# Substitutions in a nanobody against a DUF3168 domain-containing protein

The target is a DUF3168 domain-containing protein: MDMFKITTEVRALLLDNPNIVSLIEDKIFPVIAPESTEGDFITYQRDGYKQVYTKYGVADQIPYVNVVAVSDDYNRNQELAVLIYDTLSGDFRNPDIHIQLEDSTEDFIDGKFIQILQFSIQQK

The starting nanobody, numbered sequentially along its chain: QLQLVESGGGLVQAGGSLRLSCTASGSVSHMGWFRQGPGKEREFVAYINLGTGRIYYADSVKGRFTISRDNAKNTLYLQMNSLKSEDTAVYYCAAFPPSPYSRLVWGKGTRVTVSS

This is the structural model for those sequences.
Amino acid sequence: MDMFKITTEVRALLLDNPNIVSLIEDKIFPVIAPESTEGDFITYQRDGYKQVYTKYGVADQIPYVNVVAVSDDYNRNQELAVLIYDTLSGDFRNPDIHIQLEDSTEDFIDGKFIQILQFSIQQK
Amino acid sequence: QLQLVESGGGLVQAGGSLRLSCTASGSVSHMGWFRQGPGKEREFVAYINLGTGRIYYADSVKGRFTISRDNAKNTLYLQMNSLKSEDTAVYYCAAFPPSPYSRLVWGKGTRVTVSS
């Protein structure tokens, strides 16, 4: 799996959940949402990686992806975060990956409630 | 651009059946049916990932509605059985093109009215 293209897989997995699609349709954007975006949305972006070493050098790299739920209502924001967690957590095929939540934080920025979920993505 | 054309809506008595069709003008990765009843928000009804074949139904329609497809005709069907008055809505076909930046495409909708 190309570490720099892993976020495309994350978006595809989110689109597999019709409950996410029902709430926000296609409003799942890389890095930044368009200024015209109304209502709840999700952004995602790669946020670093962890290197795994052996005596022969770097054996593996584990990319991290932040998936961010943005809403103007706290309860809806929490609901969206739960959907993201349930959708992305676990083992997947084609590509064969394991996705695990590593950290979760809340914020309030520019009148919006924010749930930031950081996932690690390991190739199997 | 991807276009979706629905058909099959109409007036039916409670307990009856209808079959909706949606034909896509191009390739799609995900496709499904949503509905909007009077004074209600649009809700998901049935949805399919065309790559994996995995199908999802809303709890309110499980056991009564069945999604099926004809890949050669790029057509998705919704067979609606044991219809109830609460199934009255405009039914919309929706689809994603197979692209990581794709926008959700909606059909114009087809009206289903279930009379008691």

All structures and binding outcomes here are computed, not measured.

## F96→Y

Binder F96 rests against target L15, V21 and D26. With F96→Y in place, predicted binding is about the same. Tyrosine keeps those contacts and hydrogen-bonds to the target's E25 backbone, so the shared ring probably matters more than the hydroxyl. The parent sequence, meaning the best design so far, keeps F96.

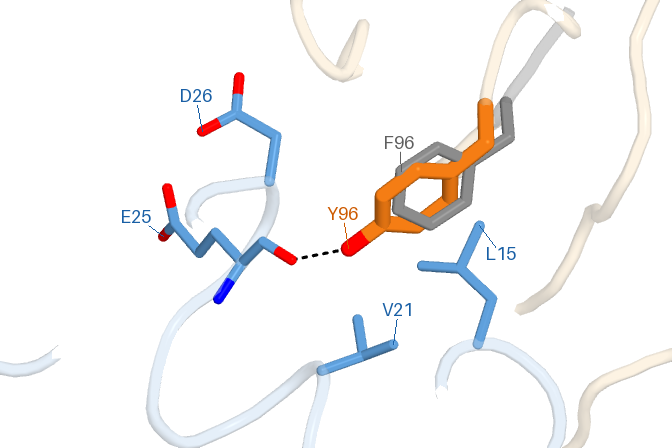
F96→Y beside target L15, V21, E25 and D26, with the old side chain gray, the new one orange and target residues blue. Only one of the repeated predictions is pictured each time, with dashes for its possible hydrogen bonds; only those that persist from model to model count as bonds in the text.

## H30→V

Binder H30 touches target L15 and hydrogen-bonds to D16. Due to H30→V, the modelled interaction is undermined. The mutant has no reliable bound structure, but valine's short, nonpolar side chain cannot hydrogen-bond to a carboxylate, which may explain the loss.

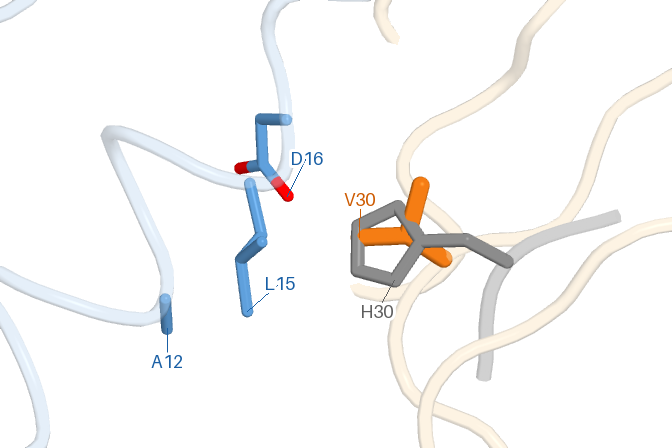
H30→V near target A12, L15 and D16.

## Y47→D

Binder Y47 hydrogen-bonds to the target's L15 backbone and lies against P18. Carrying Y47→D, the binder forms a weaker predicted interaction than the parent sequence does. Its placement is uncertain, but aspartate probably falls short of that backbone while bringing negative charge near target D16.

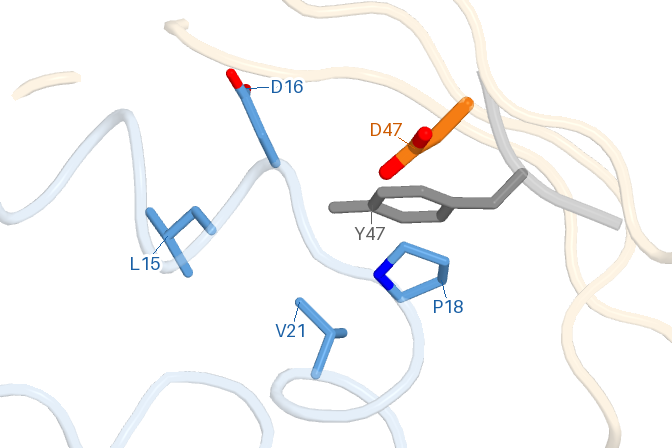
Y47→D near target L15, D16, P18 and V21.

## H30→Y, Y47→I and Y56→T

This mutant replaces binder H30, which meets target L15 and D16, along with Y47 and Y56, which both lean on target P18. With all three substitutions in place, the binder is expected to bind far worse. No dependable complex emerges. Stripping both rings from around P18 could be costly, though the individual effects cannot be separated.

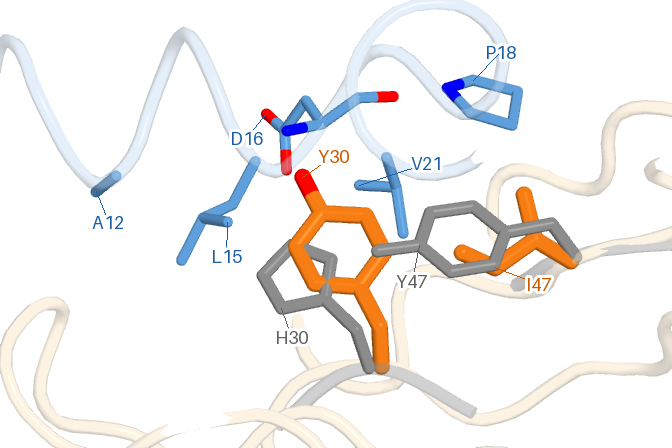
H30→Y and Y47→I, laid onto the earlier design's pose, near target L15, D16 and P18.

## F96→H

Binder F96 covers the target's nonpolar L15 and V21, next to D26. F96→H undermines the predicted interaction. Where histidine would sit is unclear, but its ring is smaller and more polar than that of phenylalanine or tyrosine, and likely suits this greasy patch less well.

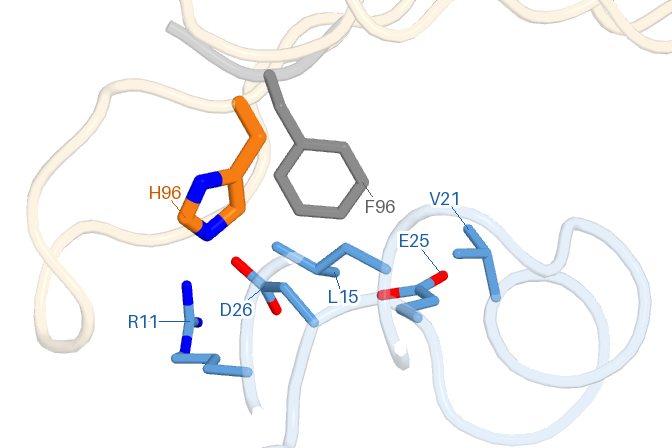
F96→H among target R11, L15, V21, E25 and D26.

## F96→L

Here leucine replaces the same binder ring over target L15, V21 and D26. Carrying F96→L, the binder has weaker computed binding than the parent sequence. The new contacts are unresolved, but hydrophobicity alone seems insufficient: the site apparently prefers a broad, flat ring.

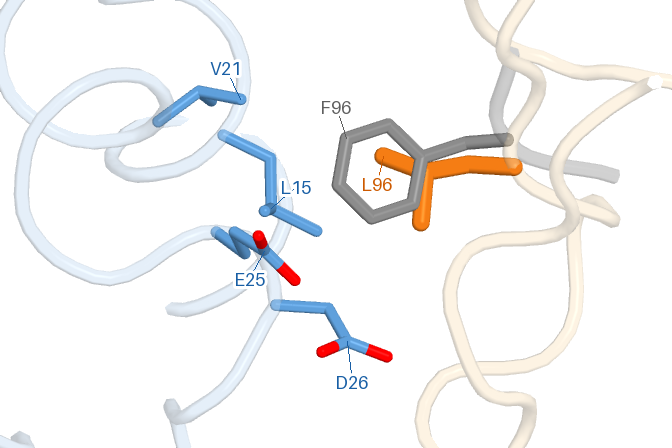
F96→L near target L15, V21, E25 and D26.

## N49→D, Y56→L and Y101→F

Binder N49 hydrogen-bonds to target D16, while binder Y56 and Y101 touch target P18 and P30, respectively. With these substitutions in place, predicted binding is far worse. Without a trustworthy structure, one suspect is aspartate facing D16, where it swaps a hydrogen-bond donor for a like charge. Either tyrosine substitution could also contribute.

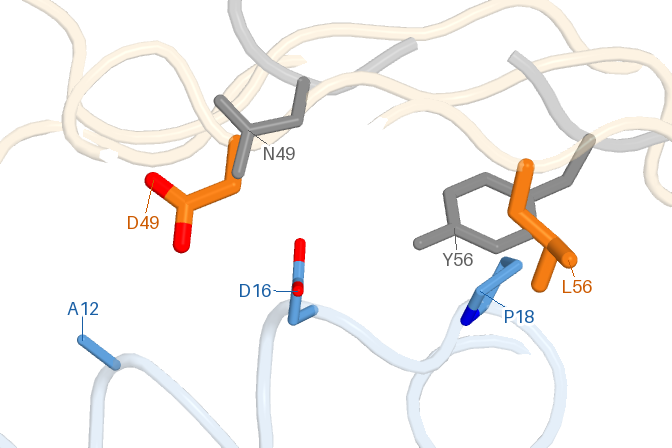
N49→D and Y56→L near target A12, D16 and P18.

## R103→G

Binder R103 lies against target D26 and forms a salt bridge with it. Due to R103→G, the modelled interaction is weakened, and the bound arrangement becomes uncertain. Glycine removes the whole side chain and frees the backbone, so the cost may come from a floppier loop and need not reflect the lost charge.

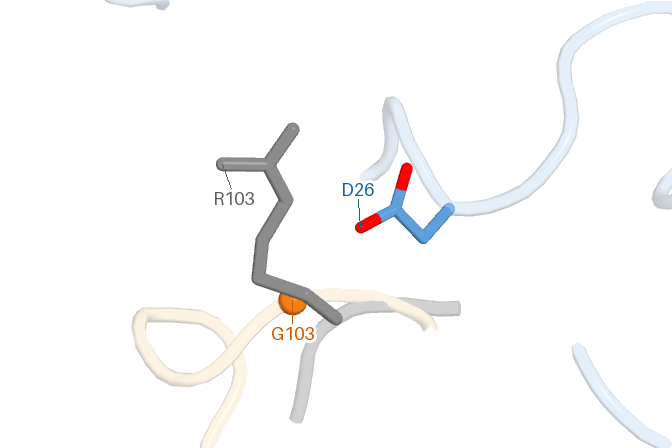
R103→G beside target D26.

## N49→Y, F96→V and L104→Y

Binder N49 bonds to target D16, and binder F96 covers target L15 and V21. Binder L104 rests on target E25 and D26, with a backbone hydrogen bond to the latter. Carrying these substitutions, the binder forms a far weaker predicted interaction. Its geometry is unsettled, but losing the ring at 96 while adding bulk elsewhere plausibly spoils the fit.

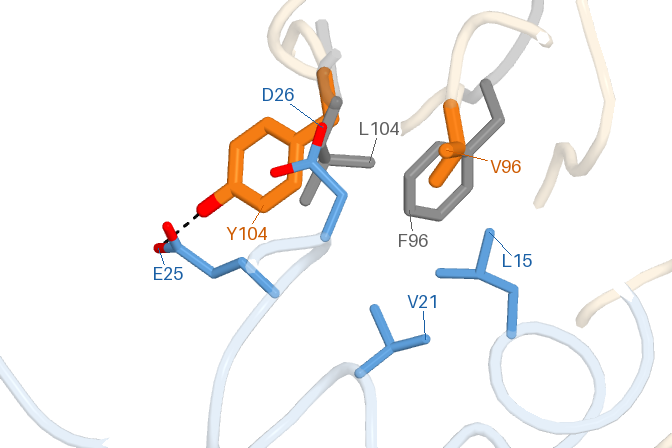
L104→Y and F96→V near target L15, V21, E25 and D26.

## N49→Y

This time only binder N49, a hydrogen-bond partner of target D16, changes. With N49→Y in place, the binder is expected to bind worse. Tyrosine cannot be placed reliably and may be too long to reproduce the small amide's bond. The drop is smaller than in the preceding mutant, suggesting that the other substitutions there added harm.

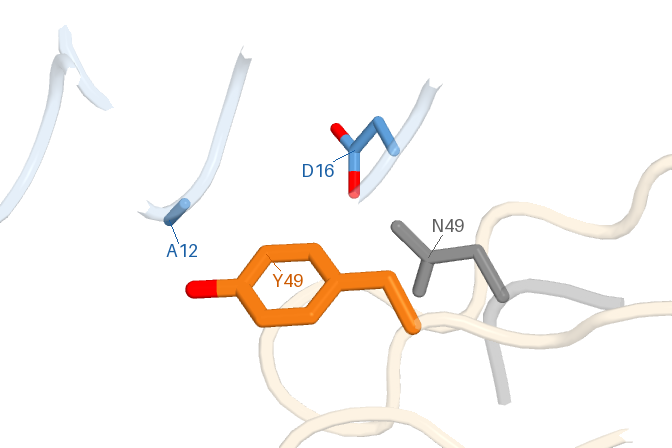
N49→Y near target A12 and D16.

## P100→N

Binder P100 touches target T8 and makes a backbone hydrogen bond to R11. P100→N leaves the computed interaction essentially undisturbed. Asparagine keeps both contacts and adds a hydrogen bond to T8, which perhaps only repays the cost of shedding water. The parent sequence is still the starting one.

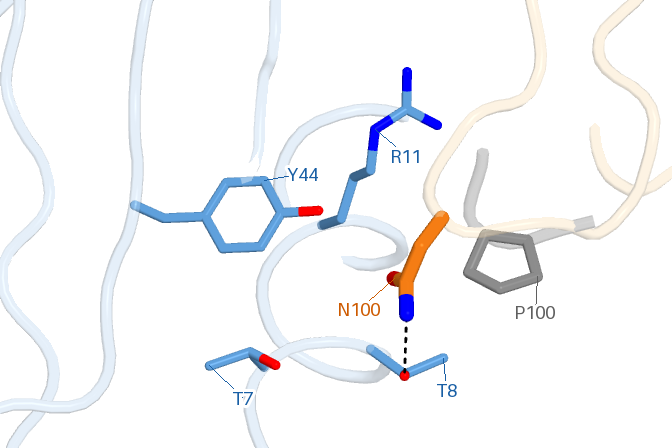
P100→N near target T7, T8, R11 and Y44.

## H30→S

Serine replaces binder H30, which spans target L15 and D16. Carrying H30→S, the binder has far weaker predicted binding than the parent sequence. No clear binding mode emerges. Serine is polar but, like valine, short, so reach is probably part of what this position needs.

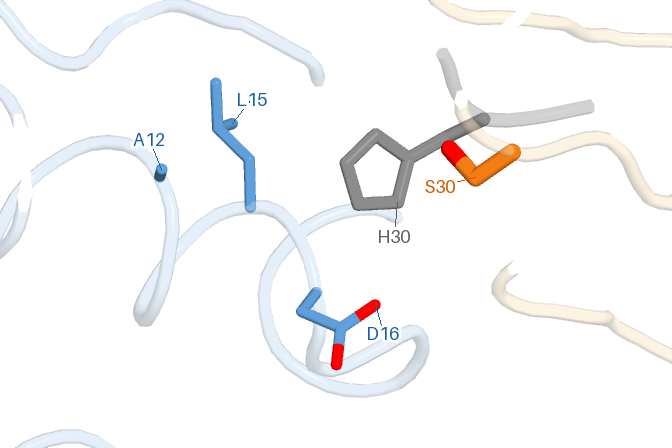
H30→S near target A12, L15 and D16.

## R103→E

This substitution reverses the charge of binder R103, the salt-bridge partner of target D26. With R103→E in place, the binder is predicted to bind better, and E103 joins the parent sequence.

The glutamate sits close to D26, like charge against like, while binder F34 gains contact with target V21. The local contacts do not explain the improvement. They do suggest that the salt bridge is dispensable and that glycine suffers for another reason.

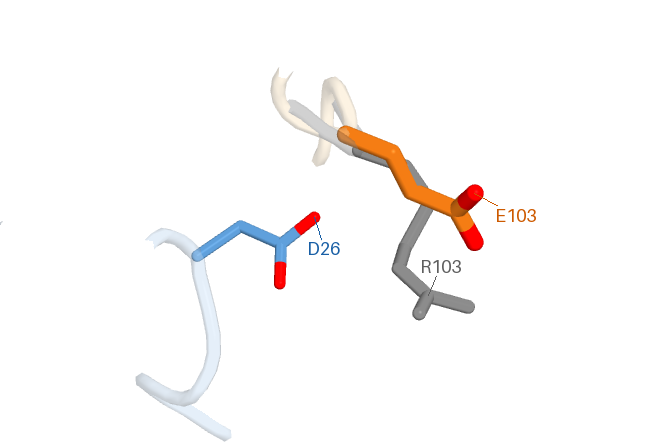
R103→E beside target D26.

## Y47→L, F96→I and L104→R

Binder Y47 now meets target L15, D16 and P18, while binder F96 and L104 together cover target L15, V21, E25 and D26. Due to these substitutions, the modelled interaction is severely undermined. The new contacts cannot be assigned. Losing both aromatic rings is a likely contributor, although no substitution is isolated here.

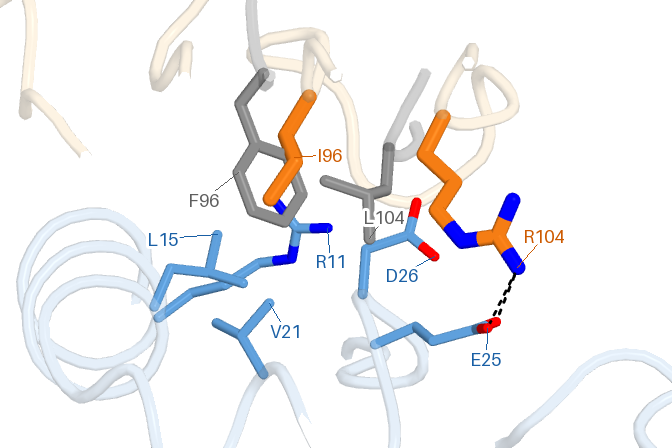
L104→R and F96→I near target R11, L15, V21, E25 and D26.

## S102→P

In the current parent sequence, binder S102 only grazes target R11 and D26. Carrying S102→P, the binder forms a stronger predicted interaction, so P102 is carried forward with E103.

Proline's backbone hydrogen-bonds to target R11, while binder P100 gives up its own bond to that residue. Binder Y101 now leans on R11 and hydrogen-bonds to the target's I28 backbone, and binder E103 no longer crowds the charge of target D26. Proline restricts backbone rotation, so it may hold the loop in a better-fitting shape.

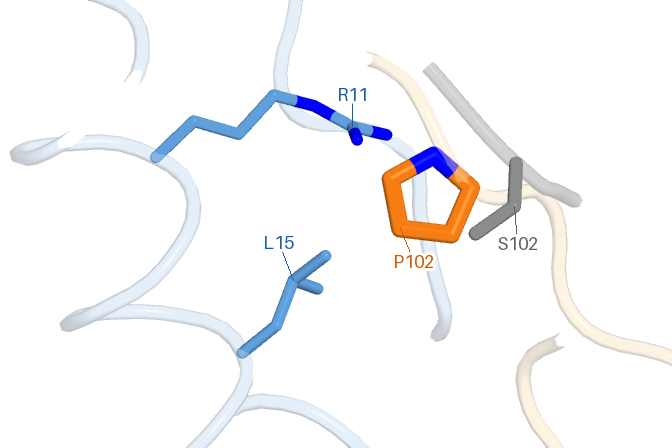
S102→P near target R11 and L15.

## L104→F

Binder L104 nestles against target E25 and D26, its backbone bonded to D26. With L104→F in place, computed binding is far worse, and the mutant finds no convincing placement. The larger, rigid ring may not fit here, and could pull that backbone bond apart.

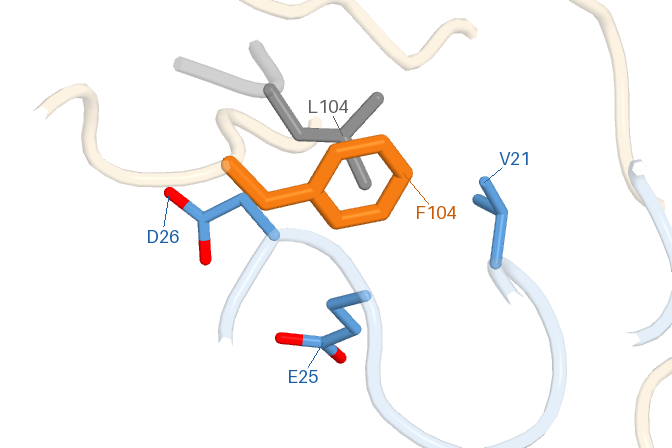
L104→F near target V21, E25 and D26.

## H30→Y, F96→L and E103→K

On the binder, H30 hydrogen-bonds to target D16, F96 covers target L15, V21 and D26, and E103 just brushes D26. Together, these substitutions greatly weaken the predicted interaction.

Y30 touches target L15 and D16 and bonds to the A12 backbone, but L96 retains only target L15, and K103 hardly engages D26. Binder F34 loses target V21, and binder F44 and Y101 lose hydrogen bonds to target S22 and I28. F96→L is a reasonable suspect, since it also hurts alone in the starting sequence.

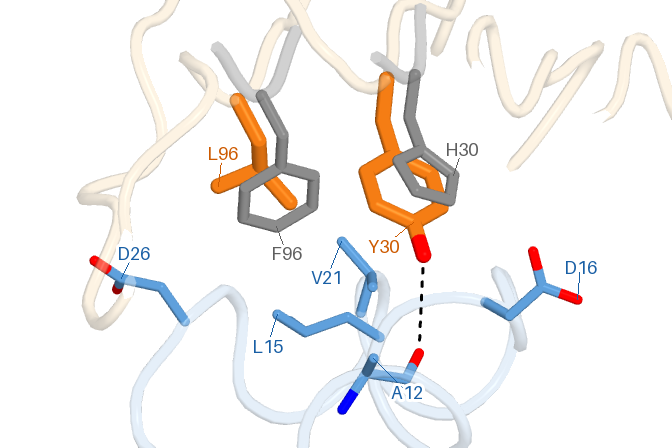
H30→Y and F96→L near target A12, L15, D16, V21 and D26.

## H30→R, L50→I and P100→D

Binder H30 bonds to target D16, binder L50 has no lasting target contact, and binder P100 only skims target T8. Carrying all three substitutions, the binder has stronger modelled binding, and this mutant becomes the parent sequence.

R30 forms a salt bridge with target D16, lies along L15 and D16, and hydrogen-bonds to the A12 backbone. Binder P102 also gains contact with L15, while I50 and D100 remain largely unengaged. Arginine's length and charge make it the likeliest contributor, but it is not tested alone.

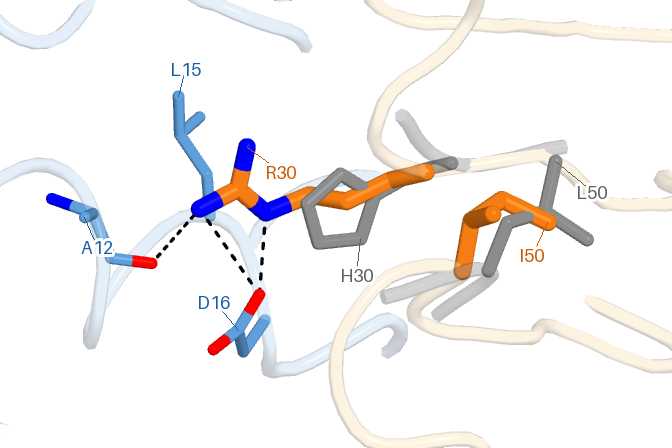
H30→R and L50→I with target A12, L15 and D16.

## Y101→D

Binder Y101 lies against target R11 and P30 and hydrogen-bonds to the I28 backbone. Due to Y101→D, the predicted interaction is sharply undermined. Aspartate forms a salt bridge with R11, and binder D100 settles against target T8, but these apparently cannot replace the ring's packing and the hydroxyl's bond. Y101 stays.

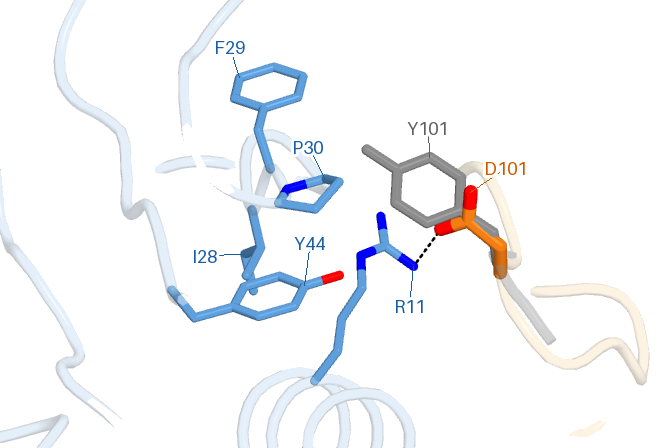
Y101→D near target R11, I28, F29, P30 and Y44.

## R103→E, S102→P, H30→R, L50→I and P100→D together

The best design overall carries these substitutions and is predicted to bind far better than the starting nanobody, with a confidently modelled interface.

Its sequence: QLQLVESGGGLVQAGGSLRLSCTASGSVSRMGWFRQGPGKEREFVAYINIGTGRIYYADSVKGRFTISRDNAKNTLYLQMNSLKSEDTAVYYCAAFPPSDYPELVWGKGTRVTVSS

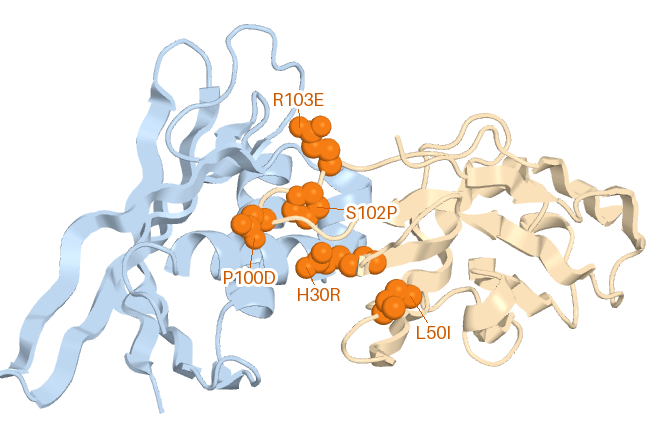
The whole final complex, with the target pale blue, the binder pale orange and side chains that differ from the start as orange spheres.

## What this target wants from a binder

The predictions favor aromatic rings on the target's nonpolar spots: phenylalanine or tyrosine at binder 96 over target L15 and V21, and tyrosines at binder 47 and 101, which cover target P18 and P30 while bonding to nearby backbone. Binder F34, R42, F44, Y56 and W106 complete the surface from target P18 to E25, though none is tested alone.

Facing target D16, they favor hydrogen-bond donors: a compact asparagine at binder 49 and a long side chain at 30, with arginine in the best combination. In the binder's loop, they favor proline at 102 and leucine at 104. Position 100 seems tolerant, and 103 does better with glutamate than arginine, despite the neighboring target D26.

They disfavor short side chains at binder 30, smaller replacements for the rings at 47, 96 and 101, tyrosine at 49, phenylalanine at 104 and glycine at 103. Charge pairing alone is a poor guide to predicted binding here, so avoid trading a well-seated ring for a salt bridge.